Recognition of YtxJ by a nanobody

A surface that mixes hydrocarbon, charged side chains and exposed backbone asks a binder to cover the nonpolar parts without stranding polar groups away from water or a partner. The target here, the bacillithiol system redox-active protein YtxJ from a Saprospirales bacterium, presented such a surface across helices, a loop and a strand. All structures and effects on binding were computed, and none was measured.

Target sequence: MNRDHLPANWIKIVNESDLEDAIRISQDQPVFIFKHSTRCGISAHALYELEKWNEEYSEKVRVFFLDLLSYRPISNSIASNFKVPHQSPQLIGLMNGEAVHSISHSSINHADLNVFYRKMLPLTESH

Starting nanobody (VHH): DVQLQASGGGSVQAGGSLRLSCVASQNVSDFFYMGWYRQVPGSQRERVALIVSEKISYAGSVEGRFTISRDNAKNSIYLQMNNLKPEDSAVYYCRAYQGRSYWGQGTQVTVSS

Modelled complex:
Amino acid sequence: MNRDHLPANWIKIVNESDLEDAIRISQDQPVFIFKHSTRCGISAHALYELEKWNEEYSEKVRVFFLDLLSYRPISNSIASNFKVPHQSPQLIGLMNGEAVHSISHSSINHADLNVFYRKMLPLTESH
Amino acid sequence: DVQLQASGGGSVQAGGSLRLSCVASQNVSDFFYMGWYRQVPGSQRERVALIVSEKISYAGSVEGRFTISRDNAKNSIYLQMNNLKPEDSAVYYCRAYQGRSYWGQGTQVTVSS
Repeated sequence: MNRDHLPANWIKIVNESDLEDAIRISQDQPVFIFKHSTRCGISAHALYELEKWNEEYSEKVRVFFLDLLSYRPISNSIASNFKVPHQSPQLIGLMNGEAVHSISHSSINHADLNVFYRKMLPLTESH
Repeated sequence: DVQLQASGGGSVQAGGSLRLSCVASQNVSDFFYMGWYRQVPGSQRERVALIVSEKISYAGSVEGRFTISRDNAKNSIYLQMNNLKPEDSAVYYCRAYQGRSYWGQGTQVTVSS
């Protein structure tokens, strides 16, 4: 799936203003920033896996999508400002305005997405 | 290391105004974002106003009454609070973010009816 057929609930990042939205929204719910390369098979598979996972979790997390090839300066801004070294593809979890976790490449799959989402929740870990 | 010093709190009657200041130990343009938050005892700290790069946003409860601004020459951000209401009473904190959060010590705002 390319960027023209993204799920309706996803937000495209095309400028710095869209990063403000991601930070603001992350104050109220978990946010994913997904960096995608349209020329990369691993990234295409990651996109498919994330889309499939999001069908079950669309009300629990807000997804922001970045086309890496079209918006490299924004990708660089994300890496430098959140201090998360760039990877392609990459999924970054935001909570309360902070980058709390990231996964990349083949780790973006349904099973690991479940683990990634649970790690973002600020729950008391007693079990 | 980064230090933030918040000031300008105080007591005021409903309908009044206050201006909060937050002075940073480095250029405020060096931060990815800055903002003002407030906390009432027993509650979680809530966002009041946020500057990310050049984009400003407000909590719905203060929009139209509060204005955040930035003065790069003074390494400061401000919160102008007009038409204050008793529910605005809280400890106000400034925040700066660049790879991690830095928090000011807070300044008390008390609005009496």

Numbering runs sequentially along each chain and follows no antibody scheme. In the starting model, the nanobody's first binding loop, CDR1, lay over target Ile23. CDR2 followed the same target helix from Glu20 to Arg24, the framework met target Gln27, and CDR3 reached target Asn81, Phe82, Asn96 and Glu98. Each swap was made in the working design, the best sequence up to that point.

1. Isoleucine in place of Tyr33, in CDR1, was predicted to be severely damaging. The tyrosine had rested against target Ile23 and Gly97 and hydrogen-bonded to the Gly97 backbone. Isoleucine has neither a flat ring nor a hydroxyl, which may explain why no reliable binding arrangement emerged.

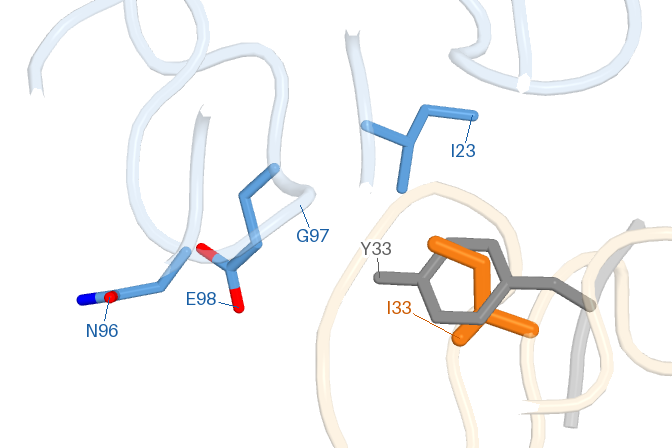
Isoleucine (new side chain, orange) in place of Tyr33 (old side chain, gray), with target Ile23, Asn96, Gly97 and Glu98 in blue. These views use one predicted model apiece and draw its polar contacts as dashes; the discussion ignores those that don't recur across predictions.

2. Proline in place of Phe32, together with phenylalanine in place of Tyr33, was expected to reduce affinity sharply. Binder Phe32 had covered target Leu19, Ile23, Asn81 and Phe82, and the altered nanobody could not be placed with confidence. Proline may have distorted CDR1, and phenylalanine lacks the hydroxyl for bonding to target Gly97, but the effects could not be separated.

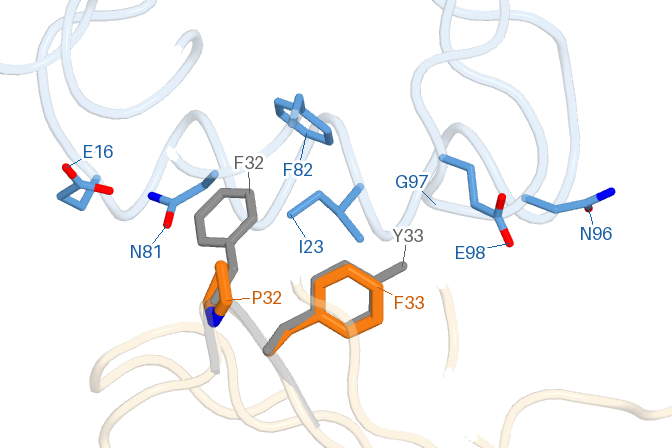
Proline and phenylalanine in place of Phe32 and Tyr33, overlaid on the earlier pose near target Ile23, Phe82 and Gly97.

3. In CDR3, histidine in place of Tyr97 was expected to hurt greatly. The tyrosine had lain against target Phe82 and Glu98, whereas the histidine design had no dependable bound position. A smaller, more polar ring probably covered that surface poorly.

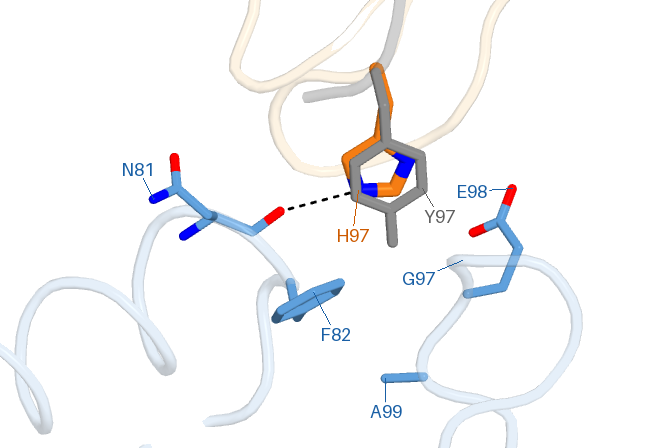
Histidine in place of Tyr97, beside target Phe82, Glu98 and Ala99.

4. Leucine in place of Phe32 was predicted to be advantageous. It gave up target Leu19 but kept Ile23, Asn81 and Phe82, while binder Ser53 gained packing and a hydrogen bond with target Glu20. A more compact hydrophobic group may have let neighboring CDR2 settle against the helix. This became the working design.

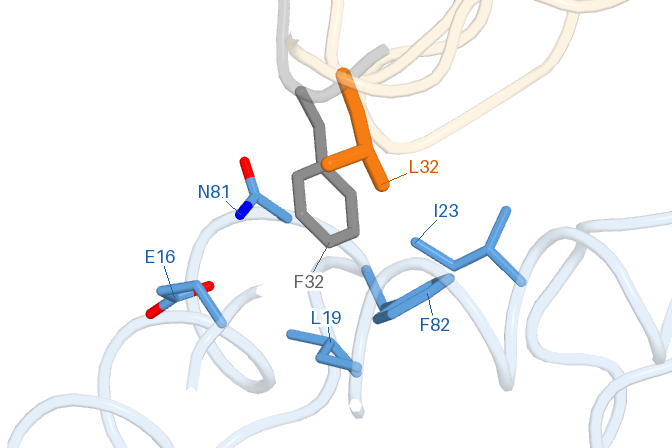
Leucine in place of Phe32, among target Leu19, Ile23, Asn81 and Phe82.

5. With phenylalanine in place of Leu50, in CDR2, affinity was expected to be much reduced. The ring touched target Arg24 and Gln27, as leucine had in the working design, but binder Arg95 lost a hydrogen bond to Gln27. The added bulk may have disturbed that polar cluster, although the contacts hardly explained so large a penalty.

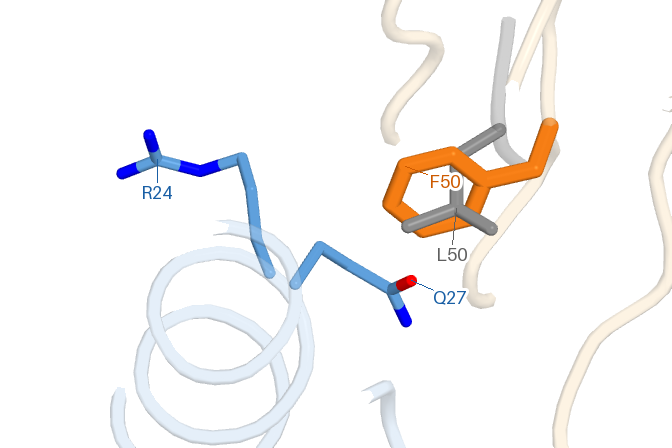
Phenylalanine in place of Leu50, beside target Arg24 and Gln27.

6. Isoleucine in place of Tyr33, now alongside binder Leu32, was predicted to be highly damaging. Tyrosine had still spanned target Ile23 and Gly97, and without it the complex again became uncertain. The swap next door had apparently not relaxed the demands on this position.

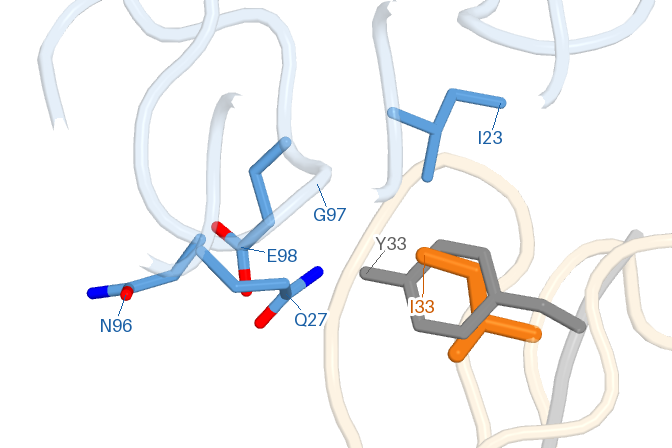
Isoleucine in place of Tyr33, near target Ile23, Gln27 and Gly97.

7. Asparagine in place of Tyr33 was expected to hurt badly. It preserved the hydrogen bond to the target's Gly97 backbone but lost the packing against Ile23 and Gly97. Binder Ser57 and Arg95 parted from target Arg24 and Gln27, respectively, and binder Lys55 approached the like charge of Arg24. A new bond from binder Tyr97 to the target's Ala99 backbone did not compensate. Hydrogen bonding alone seemed insufficient at position 33.

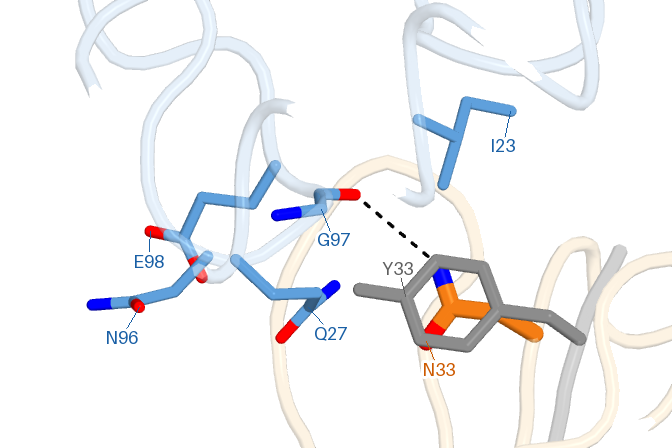
Asparagine in place of Tyr33, near target Ile23, Asn96 and Gly97.

8. Asparagine in place of Ser53, in CDR2, was predicted to be tolerated, with essentially no change. Both residues touched target Glu20 and hydrogen-bonded to it, so the amide seemed to add nothing. The working design kept serine.

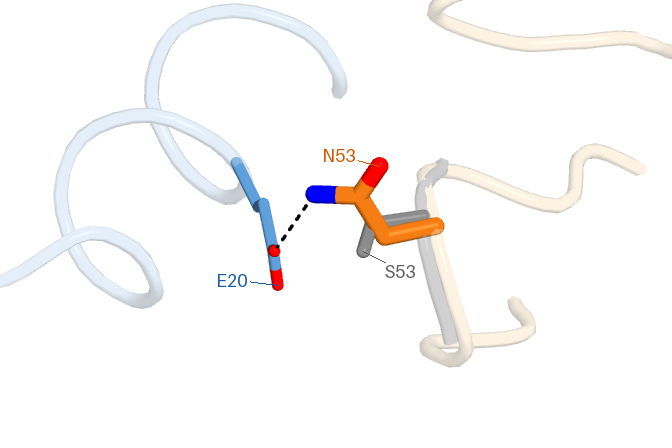
Asparagine in place of Ser53, beside target Glu20.

9. Tyrosine in place of Ser53 was expected neither to help nor to hurt. It lay against target Glu16 and Glu20 and exchanged the hydrogen bond with Glu20 for one with target Ser77. There was evidently room for a ring, but gains and losses may have cancelled. Serine again stayed.

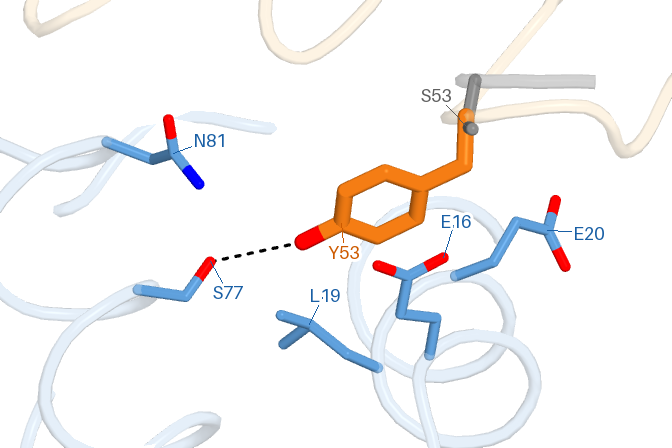
Tyrosine in place of Ser53, among target Glu16, Glu20 and Ser77.

10. A design with aspartate in place of Leu32 and glycine in place of Leu50 was expected to have far lower affinity. No convincing complex was found. Aspartate would bring charge to target Ile23 and Phe82, while glycine would remove the side chain that had met target Arg24 and Gln27. Either swap could have been responsible.

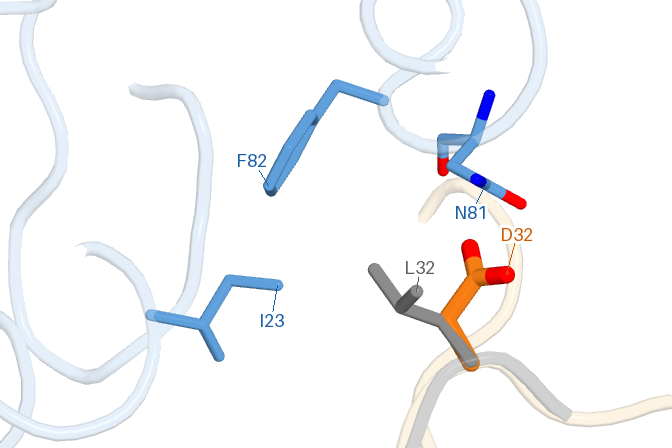
Aspartate in place of Leu32, overlaid on the earlier pose near target Ile23, Asn81 and Phe82.

11. Histidine in place of Tyr33 was predicted to be damaging, though less so than isoleucine or asparagine. It retained the packing on target Ile23 and Gly97 and the bond to the Gly97 backbone. Binder Tyr97 gained a bond to the target's Ala99 backbone, but binder Leu50 and Arg95 lost their respective contacts with target Arg24 and Gln27. A hydrogen-bonding ring thus appeared to be a partial substitute, with tyrosine's dimensions fitting better.

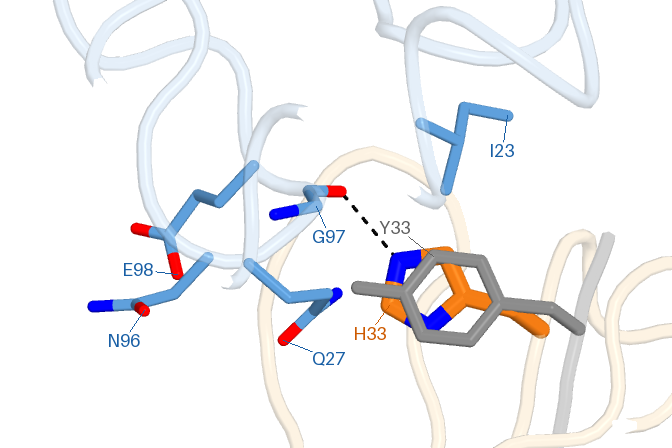
Histidine in place of Tyr33, near target Ile23, Gln27 and Gly97.

12. Histidine in place of Val52 and tyrosine in place of Ser101 were together expected to hurt severely. In CDR2, valine had touched target Glu20 and Ile23; in CDR3, serine had hydrogen-bonded to target Glu98. Added polarity beside Ile23 or crowding beside Glu98 were plausible causes, but there was no trustworthy structure to distinguish them.

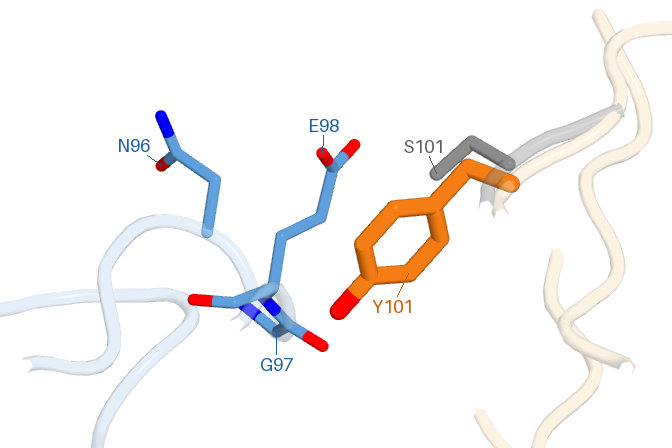
Tyrosine in place of Ser101, overlaid on the earlier pose near target Asn96, Gly97 and Glu98.

13. Threonine in place of Tyr33, combined with tyrosine in place of Val52, was predicted to be very damaging. Both original residues had bordered target Ile23, and the new binding geometry was unresolved. Earlier designs made the loss of Tyr33 a sufficient explanation, so little could be inferred about position 52.

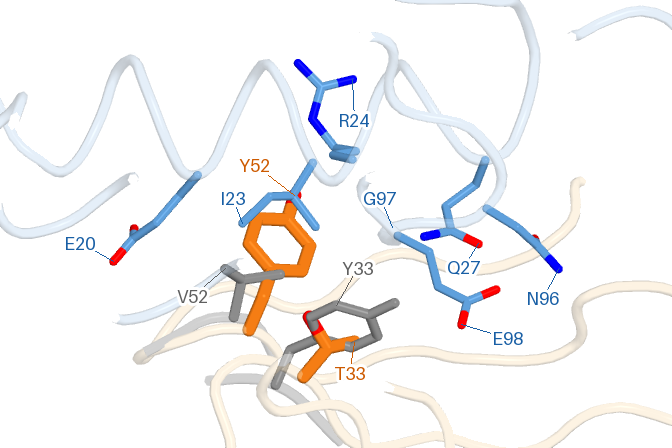
Threonine and tyrosine in place of Tyr33 and Val52, near target Glu20, Ile23, Arg24 and Gly97.

14. Glutamate in place of Leu50 was expected to reduce affinity greatly. Leucine had leaned on target Arg24 and Gln27, and although a carboxylate might in principle pair with arginine, no credible complex resulted. The position probably suited nonpolar contact with the hydrocarbon stems of those side chains and penalized a partly buried charge.

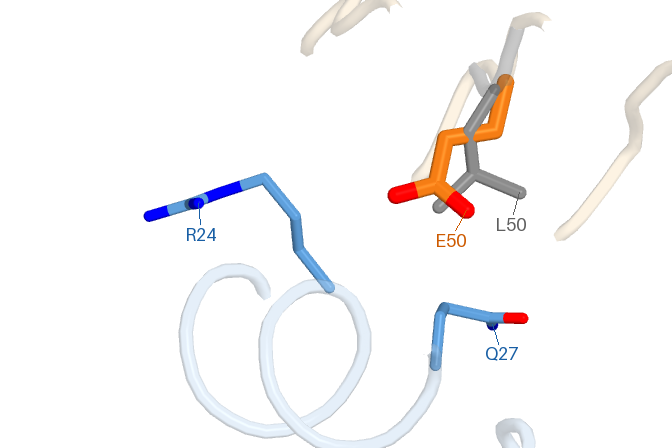
Glutamate in place of Leu50, overlaid on the earlier pose near target Arg24 and Gln27.

15. Pairing lysine in place of Leu50 with tyrosine in place of Ser101 was predicted to be strongly damaging. The nanobody's placement became uncertain. Lysine might have repelled target Arg24, and tyrosine might have been too long to reproduce serine's bond to target Glu98, but neither swap was examined alone.

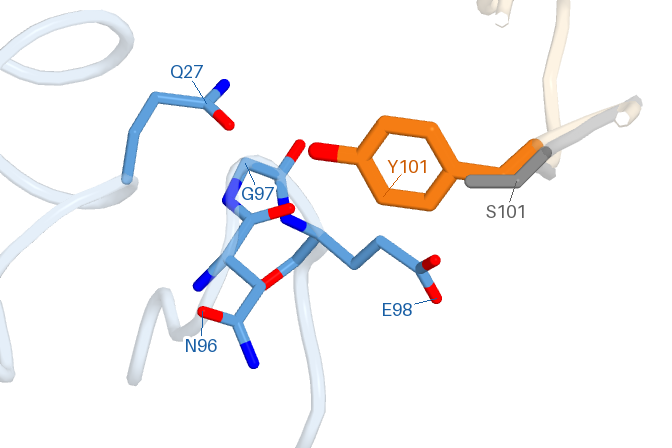
Tyrosine in place of Ser101, overlaid on the earlier pose near target Gln27, Asn96 and Glu98.

16. Arginine in place of Gln98, in CDR3, was expected to reduce affinity. Glutamine had hydrogen-bonded to target Asn81, whereas arginine only grazed that residue and target Lys83. A well-placed amide had apparently been traded for a longer, charged group with no good partner.

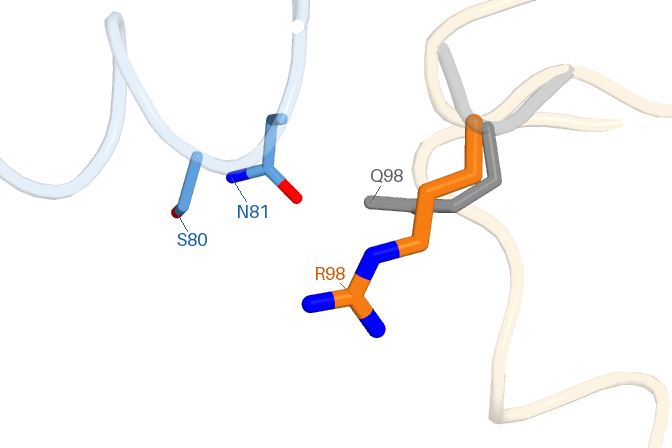
Arginine in place of Gln98, beside target Ser80 and Asn81.

17. Phenylalanine in place of Val52 was expected to enhance affinity. Like valine, it met target Glu20 and Ile23, but the backbones of binder Glu54 and Lys55 now bonded to Glu20, and binder Gln98 nestled against target Asn81. Binder Leu50 and Ser53 lost packing on target Arg24 and Glu20, respectively, and binder Arg95 lost its bond to target Gln27. The larger ring may have reseated CDR2 with its backbone facing the carboxylate. Phe52 joined Leu32 in the working design.

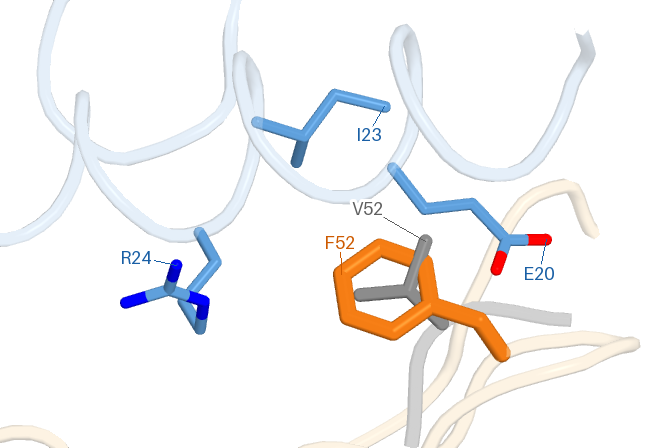
Phenylalanine in place of Val52, beside target Glu20, Ile23 and Arg24.

18. Alanine in place of Leu32 was expected to hurt a great deal. Leucine had covered target Ile23, Asn81 and Phe82, and trimming it left no well-defined complex. Although leucine had improved on phenylalanine, a methyl group was presumably too small to fill the space.

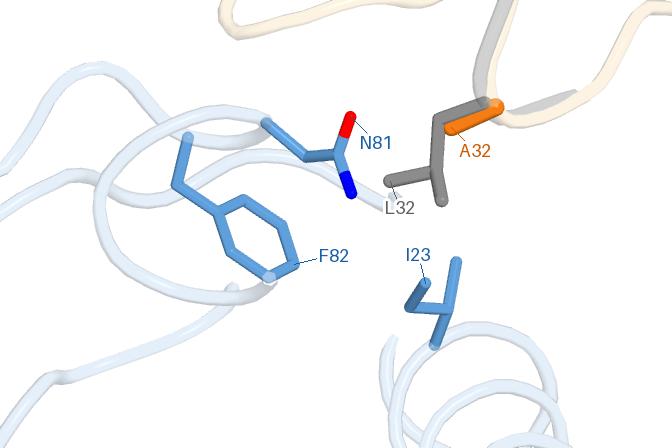
Alanine in place of Leu32, overlaid on the earlier pose near target Ile23, Asn81 and Phe82.

19. Leucine in place of Glu54 and serine in place of Lys55, both in CDR2, were jointly predicted to be advantageous. Both positions kept their backbone bonds to target Glu20, and leucine added packing against target Glu16, Ser17 and Glu20. Serine surrendered lysine's contacts with target Ser17 and its salt bridge to target Asp21, but bonded to Glu20 as binder Ser53 lost its side-chain bond there. Binder Phe52 also reached target Arg24. Removing a negative charge beside an acidic helix may have contributed, though neither swap could be credited alone. Both were retained.

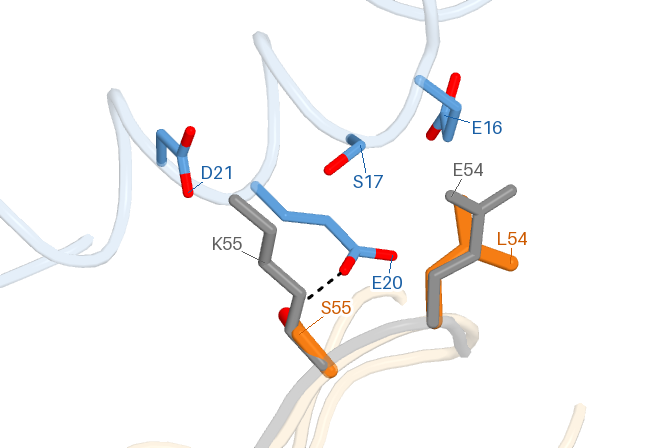
Leucine and serine in place of Glu54 and Lys55, beside target Glu16, Ser17, Glu20 and Asp21.

The best design was design 19, which carried Leu32, Phe52, Leu54 and Ser55. It was predicted to be far better than the starting nanobody, and its interface was modelled with confidence.

Final sequence: DVQLQASGGGSVQAGGSLRLSCVASQNVSDFLYMGWYRQVPGSQRERVALIFSLSISYAGSVEGRFTISRDNAKNSIYLQMNNLKPEDSAVYYCRAYQGRSYWGQGTQVTVSS

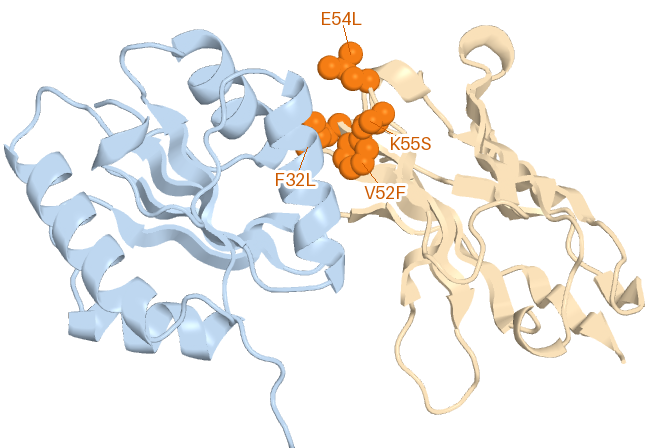
The whole final complex, with the target pale blue, the binder pale orange and side chains that differ from the start as orange spheres.

The predictions favored a binder that covered target Ile23 and Phe82 with closely fitted nonpolar and aromatic groups. That meant a medium-sized leucine at binder position 32, phenylalanine at 52, tyrosine at 97, and tyrosine at 33, where ring packing came together with a bond to the target's Gly97 backbone. Leucine was preferred at binder position 50, beside target Gln27.

Around this center, the favored CDR2 offered backbone and hydroxyl hydrogen bonds to target Glu20, with uncharged leucine and serine as a pair at 54 and 55, while position 53 accepted small or large hydrogen-bonding side chains. In CDR3, glutamine at 98 suited target Asn81. Binder Arg95 and Ser101 engaged target Glu98, although their individual worth was not established. The predictions argued against smaller side chains at binder positions 33 and 97, alanine at 32, an aromatic ring or an acid at 50, and arginine at 98.